The target was acylphosphatase, and the binder was an antibody Fv, numbered sequentially along each chain.

Target sequence: MDRAVRIIIHGRVQGVGFRYHARLKGRELKLRGYVRNLPDGSVEVVVRGPQIRIDAFLVFCRRGSPVARVERVEVRELRPGEADGLQGFEIRH

Starting binder: VH: QVQLQQSGAELAKPGASVNLSCKASGYTFTDYSMHWVKQRPGQGLEWIGYIYPKYVILSYNQQFKDKATLTADKSSSTAYMQLSRLTYEDSSVYYCARELPGKIPGSYGMAVWGTGTTVTVSS VL: DVLMTQIPLSLPVSLGDQASISCRSSQNLLDYDGNDYLEWYLQKPGQSPKLLIYKASNRFSGVPDRFSGSGSGTDFTLKISRVEAEDLGVYYCFQRQYHTGTFGSGTKLEIK

Predicted complex (target, then binder):
Amino acid sequence: MDRAVRIIIHGRVQGVGFRYHARLKGRELKLRGYVRNLPDGSVEVVVRGPQIRIDAFLVFCRRGSPVARVERVEVRELRPGEADGLQGFEIRH
Amino acid sequence: QVQLQQSGAELAKPGASVNLSCKASGYTFTDYSMHWVKQRPGQGLEWIGYIYPKYVILSYNQQFKDKATLTADKSSSTAYMQLSRLTYEDSSVYYCARELPGKIPGSYGMAVWGTGTTVTVSS
Amino acid sequence: DVLMTQIPLSLPVSLGDQASISCRSSQNLLDYDGNDYLEWYLQKPGQSPKLLIYKASNRFSGVPDRFSGSGSGTDFTLKISRVEAEDLGVYYCFQRQYHTGTFGSGTKLEIK
């Protein structure tokens, strides 16, 4: 039932409240994972949970925060073990 | 009638970029993922990645992550693949192929294929 | 990454023979919904690939019933009960997990 993905969100997505809203959405969906800014200006999310809830999170990623401008959402499914040890849904630095 | 029309053959020099197109007709473009597949002469098929145009959700084969860039233009119902920093290894036929169901990633069955675009990289 | 191994790489046949092509996955393909997301494709010379089988055993529309897919988990088989000239070409298995896919190396079905 559980899947794990790495999501890279591109666009005007840093400094616009994206990570805050991503954490709220991840916790609402009862997903495990984290969200962080990347040096290239994108946002990384690693998320684990039921496929239907990850799908809902991906739809959120396209919209983003109220002032974000999301241009594309890149997804890679993670291998077993790459998402081990995730607890809660947190902002990372 | 569902059809995928691919752009014509490309001849390019090493280090250049090319932009391949795949124009869809006969269905609602944004409801289906579009895949891209590489085939070198006399070789097997290699999956490059897909784009789901509705939400601009993408996934790449990691071997192509820095080679291929997938985009889609909803208004023209056209998927694009840019190949960058071309080398002789990029000389191939490139196919686009549409998945069957229109749900968000996890659809399967590349049921409709384009005819392919030949890219030749030579000095 | 999922490795897909096809056996044999080349399969010489006479017309009317039964043919059997194997595909092995390095990972279990059985999904939580009870389906194995494995597909079979045929590429005839000079043509684009065509979908034959999806979800391991379901024939795609218009595919003759002499084609059958079987297997689950890591081991899958495509059988052709009586090979016809139109069946010659290269057969590929393809695994599709959630967001990624992998082709097998291919099996060339050819006349002895």

All structures and binding effects here were computed from modelled interfaces rather than measured.

## Design 1

The binder with heavy Y55I/light Y98W was predicted to bind far less avidly than its parent, the starting antibody. Heavy Y55 had rested against target V59 and R62, while light Y98 had touched target R3, V5, Q51, I54 and E77 and hydrogen-bonded to D55. The variant could not be placed reliably, and the two substitutions' effects could not be separated.

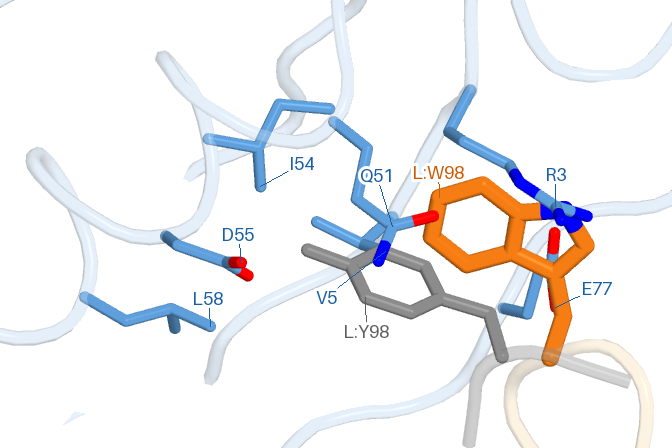
Light Y98W overlaid on the parent's pose near target R3, Q51 and D55, with the old side chain gray, the new one orange and target residues blue. Here and below, any dashes link polar atoms that lie close in one sampled model; the text goes by what most predictions agree on, which may be fewer bonds.

## Design 2

Heavy G106L/light L30R gave a tighter predicted binder, which became the parent. Neither position touched the target consistently before or after, so the contacts did not explain the gain.

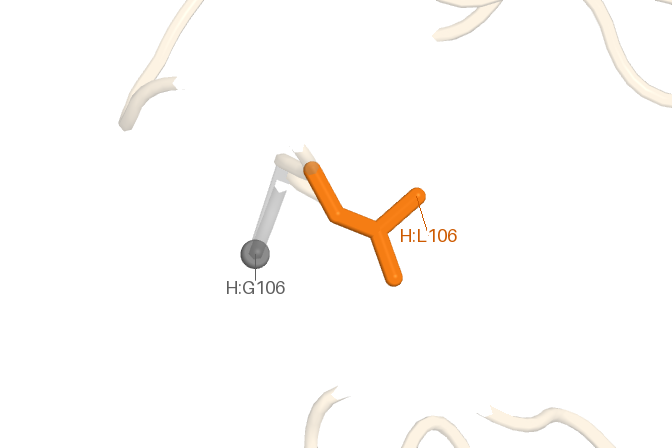
Heavy G106L, with the old binder overlaid on the new pose and no target residue close enough to draw.

## Design 3

With heavy S59T in place, predicted binding fell sharply. Threonine kept serine's hydrogen bond to the backbone of target V75. Its extra methyl group may have fitted poorly so near the target strand, although the contacts showed no such problem.

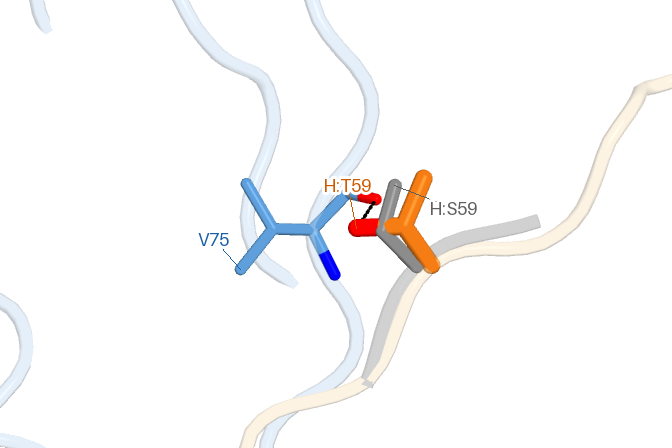
Heavy S59T beside target V75.

## Design 4

Under heavy P105L, modelled binding was much better. The proline, in CDR-H3, had made no lasting contact, whereas leucine reached D55 and L58 on a target helix, probably covering nonpolar surface there. Heavy I104 also gained contact with target I52, heavy I57 with target L58, and heavy S59 nestled against target V75. This design became the parent.

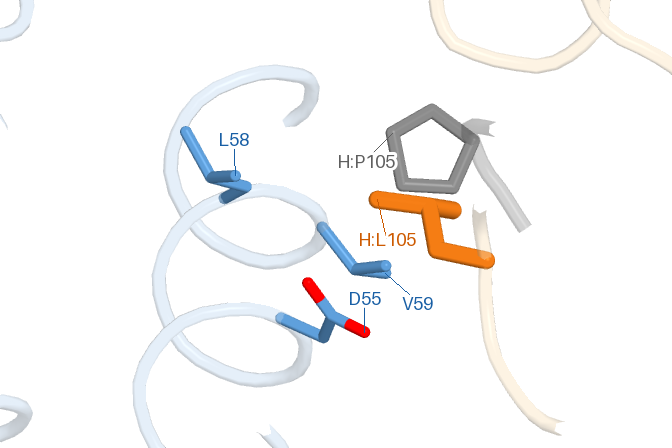
Heavy P105L beside target D55, L58 and V59.

## Design 5

With light Y32W, the target was predicted to be engaged about as well as before, and the parent was kept. This CDR-L1 tyrosine had touched target M1, D2 and R3 and hydrogen-bonded to the D2 backbone. Tryptophan touched only M1, suggesting that the other contacts were dispensable.

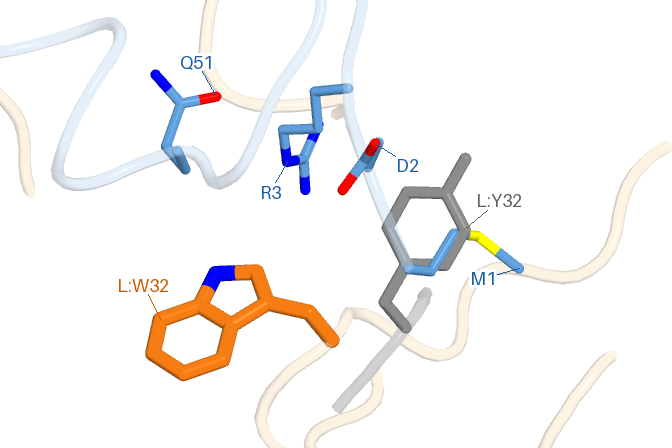
Light Y32W near target M1, D2, R3 and Q51.

## Design 6

The binder with light Y98Q was expected to bind much less avidly than the parent. Glutamine in this CDR-L3 position still reached target R3 and Q51 but lost both the packing and the hydrogen bond with D55. A flexible, polar side chain seemed a poor replacement for the broad ring.

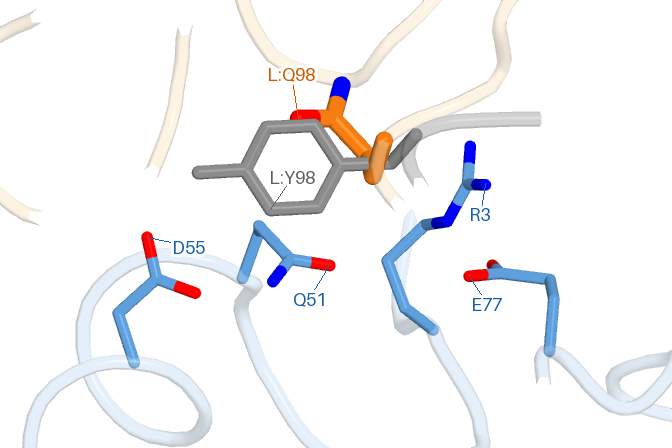
Light Y98Q near target R3, Q51 and D55.

## Design 7

Light Y98F gave about as tight a predicted binder as the parent and was not carried forward. Without the hydroxyl, the ring lost target D55 but kept R3 and Q51 and added V5, I54 and E77. Light H99 took up a hydrogen bond to D55, while light D31 lost its salt bridge to R3. Compared with glutamine, this suggested that the ring mattered more than the hydroxyl.

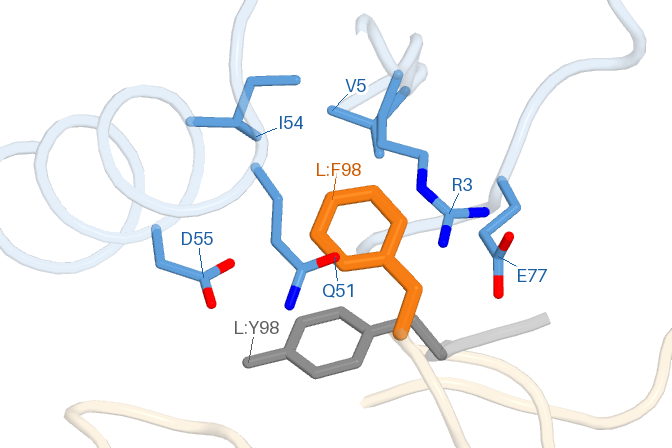
Light Y98F among target R3, V5, Q51, I54, D55 and E77.

## Design 8

With heavy S59D in place, predicted binding dropped steeply. Serine had fitted against target V75 and hydrogen-bonded to its backbone, but the aspartate variant had no dependable pose. Together with the threonine result, this suggested little tolerance for anything larger than serine.

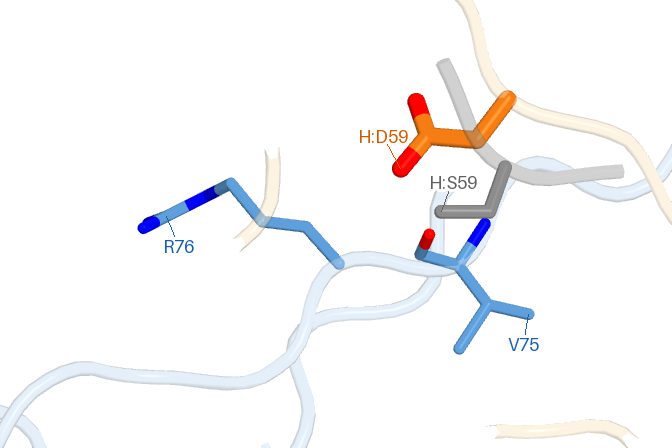
Heavy S59D near target V75 and R76.

## Design 9

Under heavy Y55L/light H99W, modelled binding was far worse. The parent's tyrosine had lain against target V59 and R62, and its histidine against V75 and E77, with a backbone hydrogen bond to E77. The variant's placement was too uncertain to interpret. As in design 1, heavy Y55 had become aliphatic, but a tryptophan had again arrived with it.

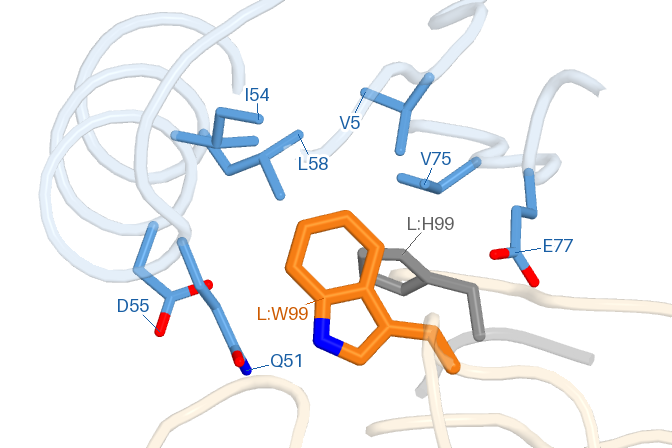
Light H99W near target L58, V75 and E77.

## Design 10

With heavy Y55H/L58I, the target was predicted to be engaged less well than by the parent. Histidine preserved the contacts with target V59 and R62. Isoleucine kept the backbone hydrogen bonds joining CDR-H2 to target V73 and V75 and still touched R72, but lost E74, as did the salt bridge from heavy K65. The smaller ring or the altered branching could each have been responsible.

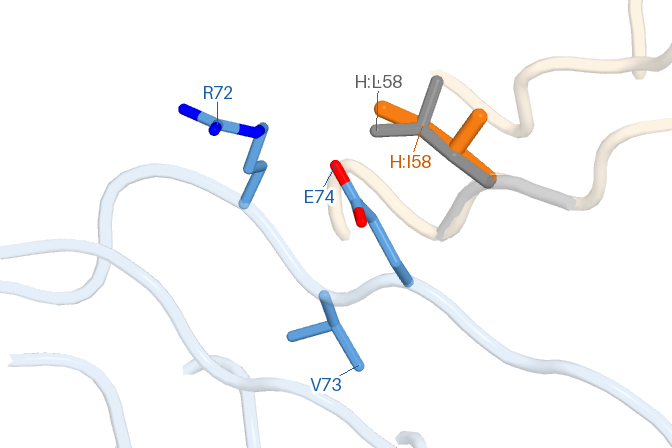
Heavy L58I beside target R72, V73 and E74.

## Design 11

The binder with heavy L105M/light Y32W was predicted to bind far less avidly than the parent. Methionine touched target D55 and L58 as leucine had, but heavy I57 lost contact with target L58. Tryptophan exchanged target D2 and R3 for a hydrogen bond to Q51. Because light Y32W alone had been neutral, the flexible methionine was the likelier cause, although the tryptophan sat differently here.

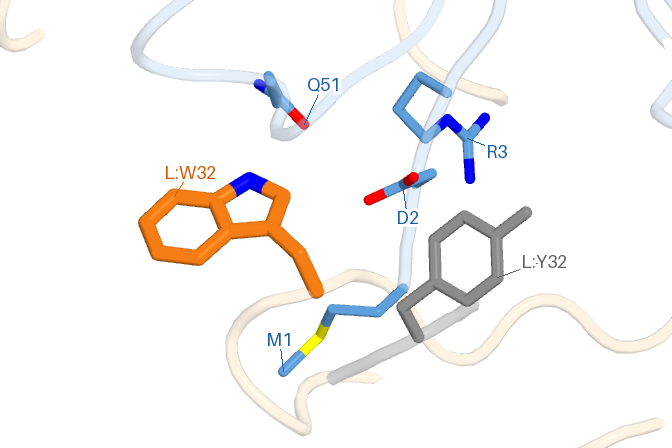
Light Y32W near target M1, D2, R3 and Q51.

## Design 12

Light Y98H gave a looser predicted binder than the parent. Like glutamine, histidine kept target R3 and Q51 and lost D55, but the penalty was milder. Its smaller, more polar ring probably replaced only part of the surface that tyrosine or phenylalanine supplied.

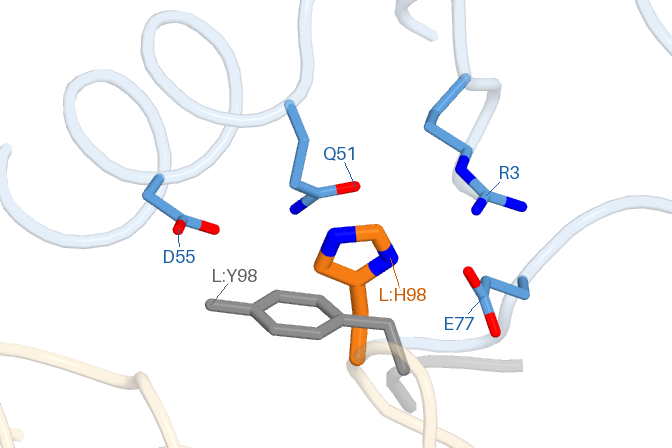
Light Y98H near target R3, Q51 and D55.

## Design 13

With heavy L58D/L105F in place, predicted binding fell heavily. Aspartate kept leucine's backbone hydrogen bonds and formed a salt bridge with target R72, but it also lay near the negative E74, which lost its salt bridge to heavy K65. Phenylalanine still touched target D55 and L58. Charge repulsion, ring bulk or both may have contributed.

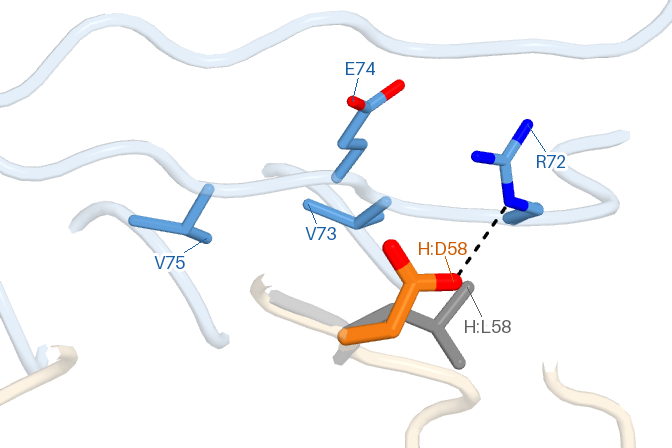
Heavy L58D beside target R72, V73, E74 and V75.

## Design 14

Under heavy V56E, modelled binding was much worse. Valine had touched target R62 and R72. Glutamate formed a salt bridge with R62 and kept the backbone hydrogen bond to V73, but lost R72, while heavy S59 and I104 lost their packing against target V75 and I52. The new charge pair apparently could not repay the loss of a compact nonpolar fit.

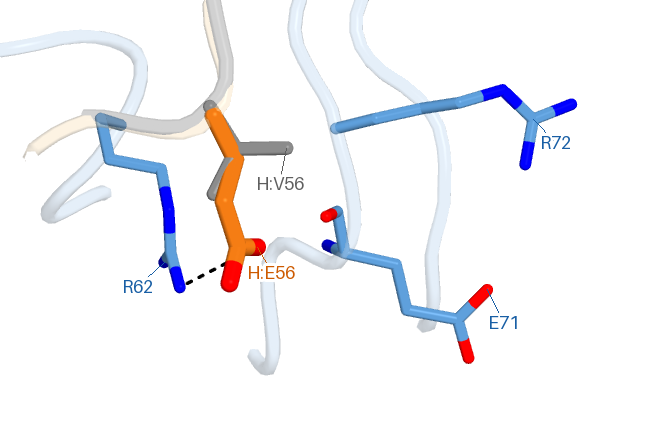
Heavy V56E near target R62, E71 and R72.

## Design 15

With light D31H/Y98N, the target was predicted to be engaged far less well, and the pose shifted. Histidine traded aspartate's salt bridge with target R3 for a hydrogen bond to E77. Asparagine left the tyrosine's site by R3, Q51 and D55 and only grazed R76, E77 and R79. Losing the ring fitted earlier results, though neither substitution was tested alone.

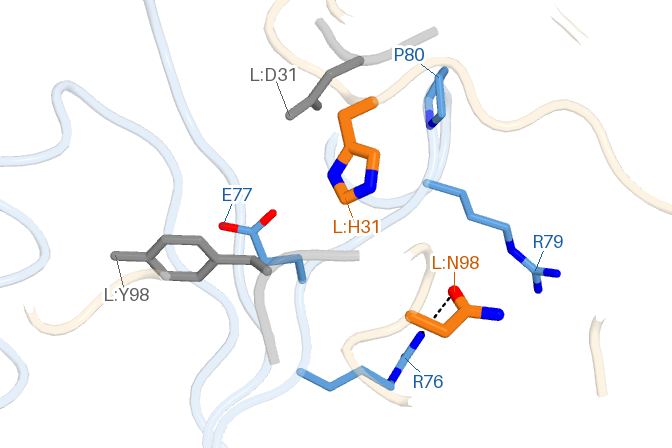
Light D31H/Y98N near target R76, E77 and R79, with the old binder overlaid on the new pose.

## Design 16

The binder with heavy I104L/light Y32N was expected to bind less avidly than the parent. Isoleucine had sat against target I52 and D55, whereas leucine only brushed D55 and V59. Asparagine touched target M1 and hydrogen-bonded to its backbone, giving up D2 and R3. Either loss could have mattered.

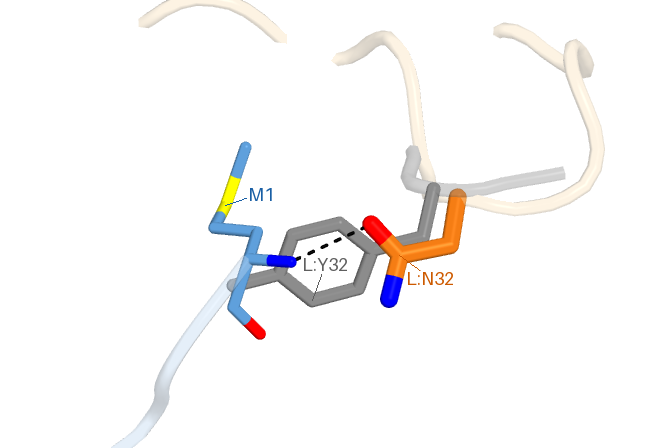
Light Y32N beside target M1, with the old binder overlaid on the new pose.

## What the target favored

Design 4 was the best overall, carrying heavy P105L/G106L and light L30R. Its interface was modelled confidently, and its predicted binding was far better than the starting antibody's.

Final binder: VH: QVQLQQSGAELAKPGASVNLSCKASGYTFTDYSMHWVKQRPGQGLEWIGYIYPKYVILSYNQQFKDKATLTADKSSSTAYMQLSRLTYEDSSVYYCARELPGKILLSYGMAVWGTGTTVTVSS VL: DVLMTQIPLSLPVSLGDQASISCRSSQNLRDYDGNDYLEWYLQKPGQSPKLLIYKASNRFSGVPDRFSGSGSGTDFTLKISRVEAEDLGVYYCFQRQYHTGTFGSGTKLEIK

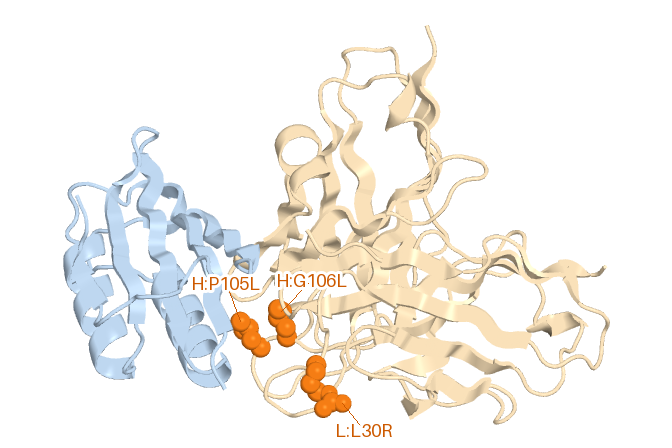
The final complex, with the target pale blue, the binder pale orange and side chains that differ from the start as orange spheres.

Along the target strand at V73 and V75, the predictions favored backbone pairing through heavy V56 and L58, with nonpolar side chains there and a small serine at heavy 59. Against the helix, they favored leucine at heavy 105, covering target D55 and L58. Light 98 needed a six-membered aromatic ring, tyrosine or phenylalanine, beside target R3 and Q51, while light 32 accepted tyrosine or tryptophan. Keeping heavy Y55 and I104 and light D31 and H99 also looked prudent, though these were changed only in combinations.

The predictions disfavored enlarging heavy S59, putting smaller polar residues at light 98, and placing acidic side chains in CDR-H2, even where they formed salt bridges with the target's arginines.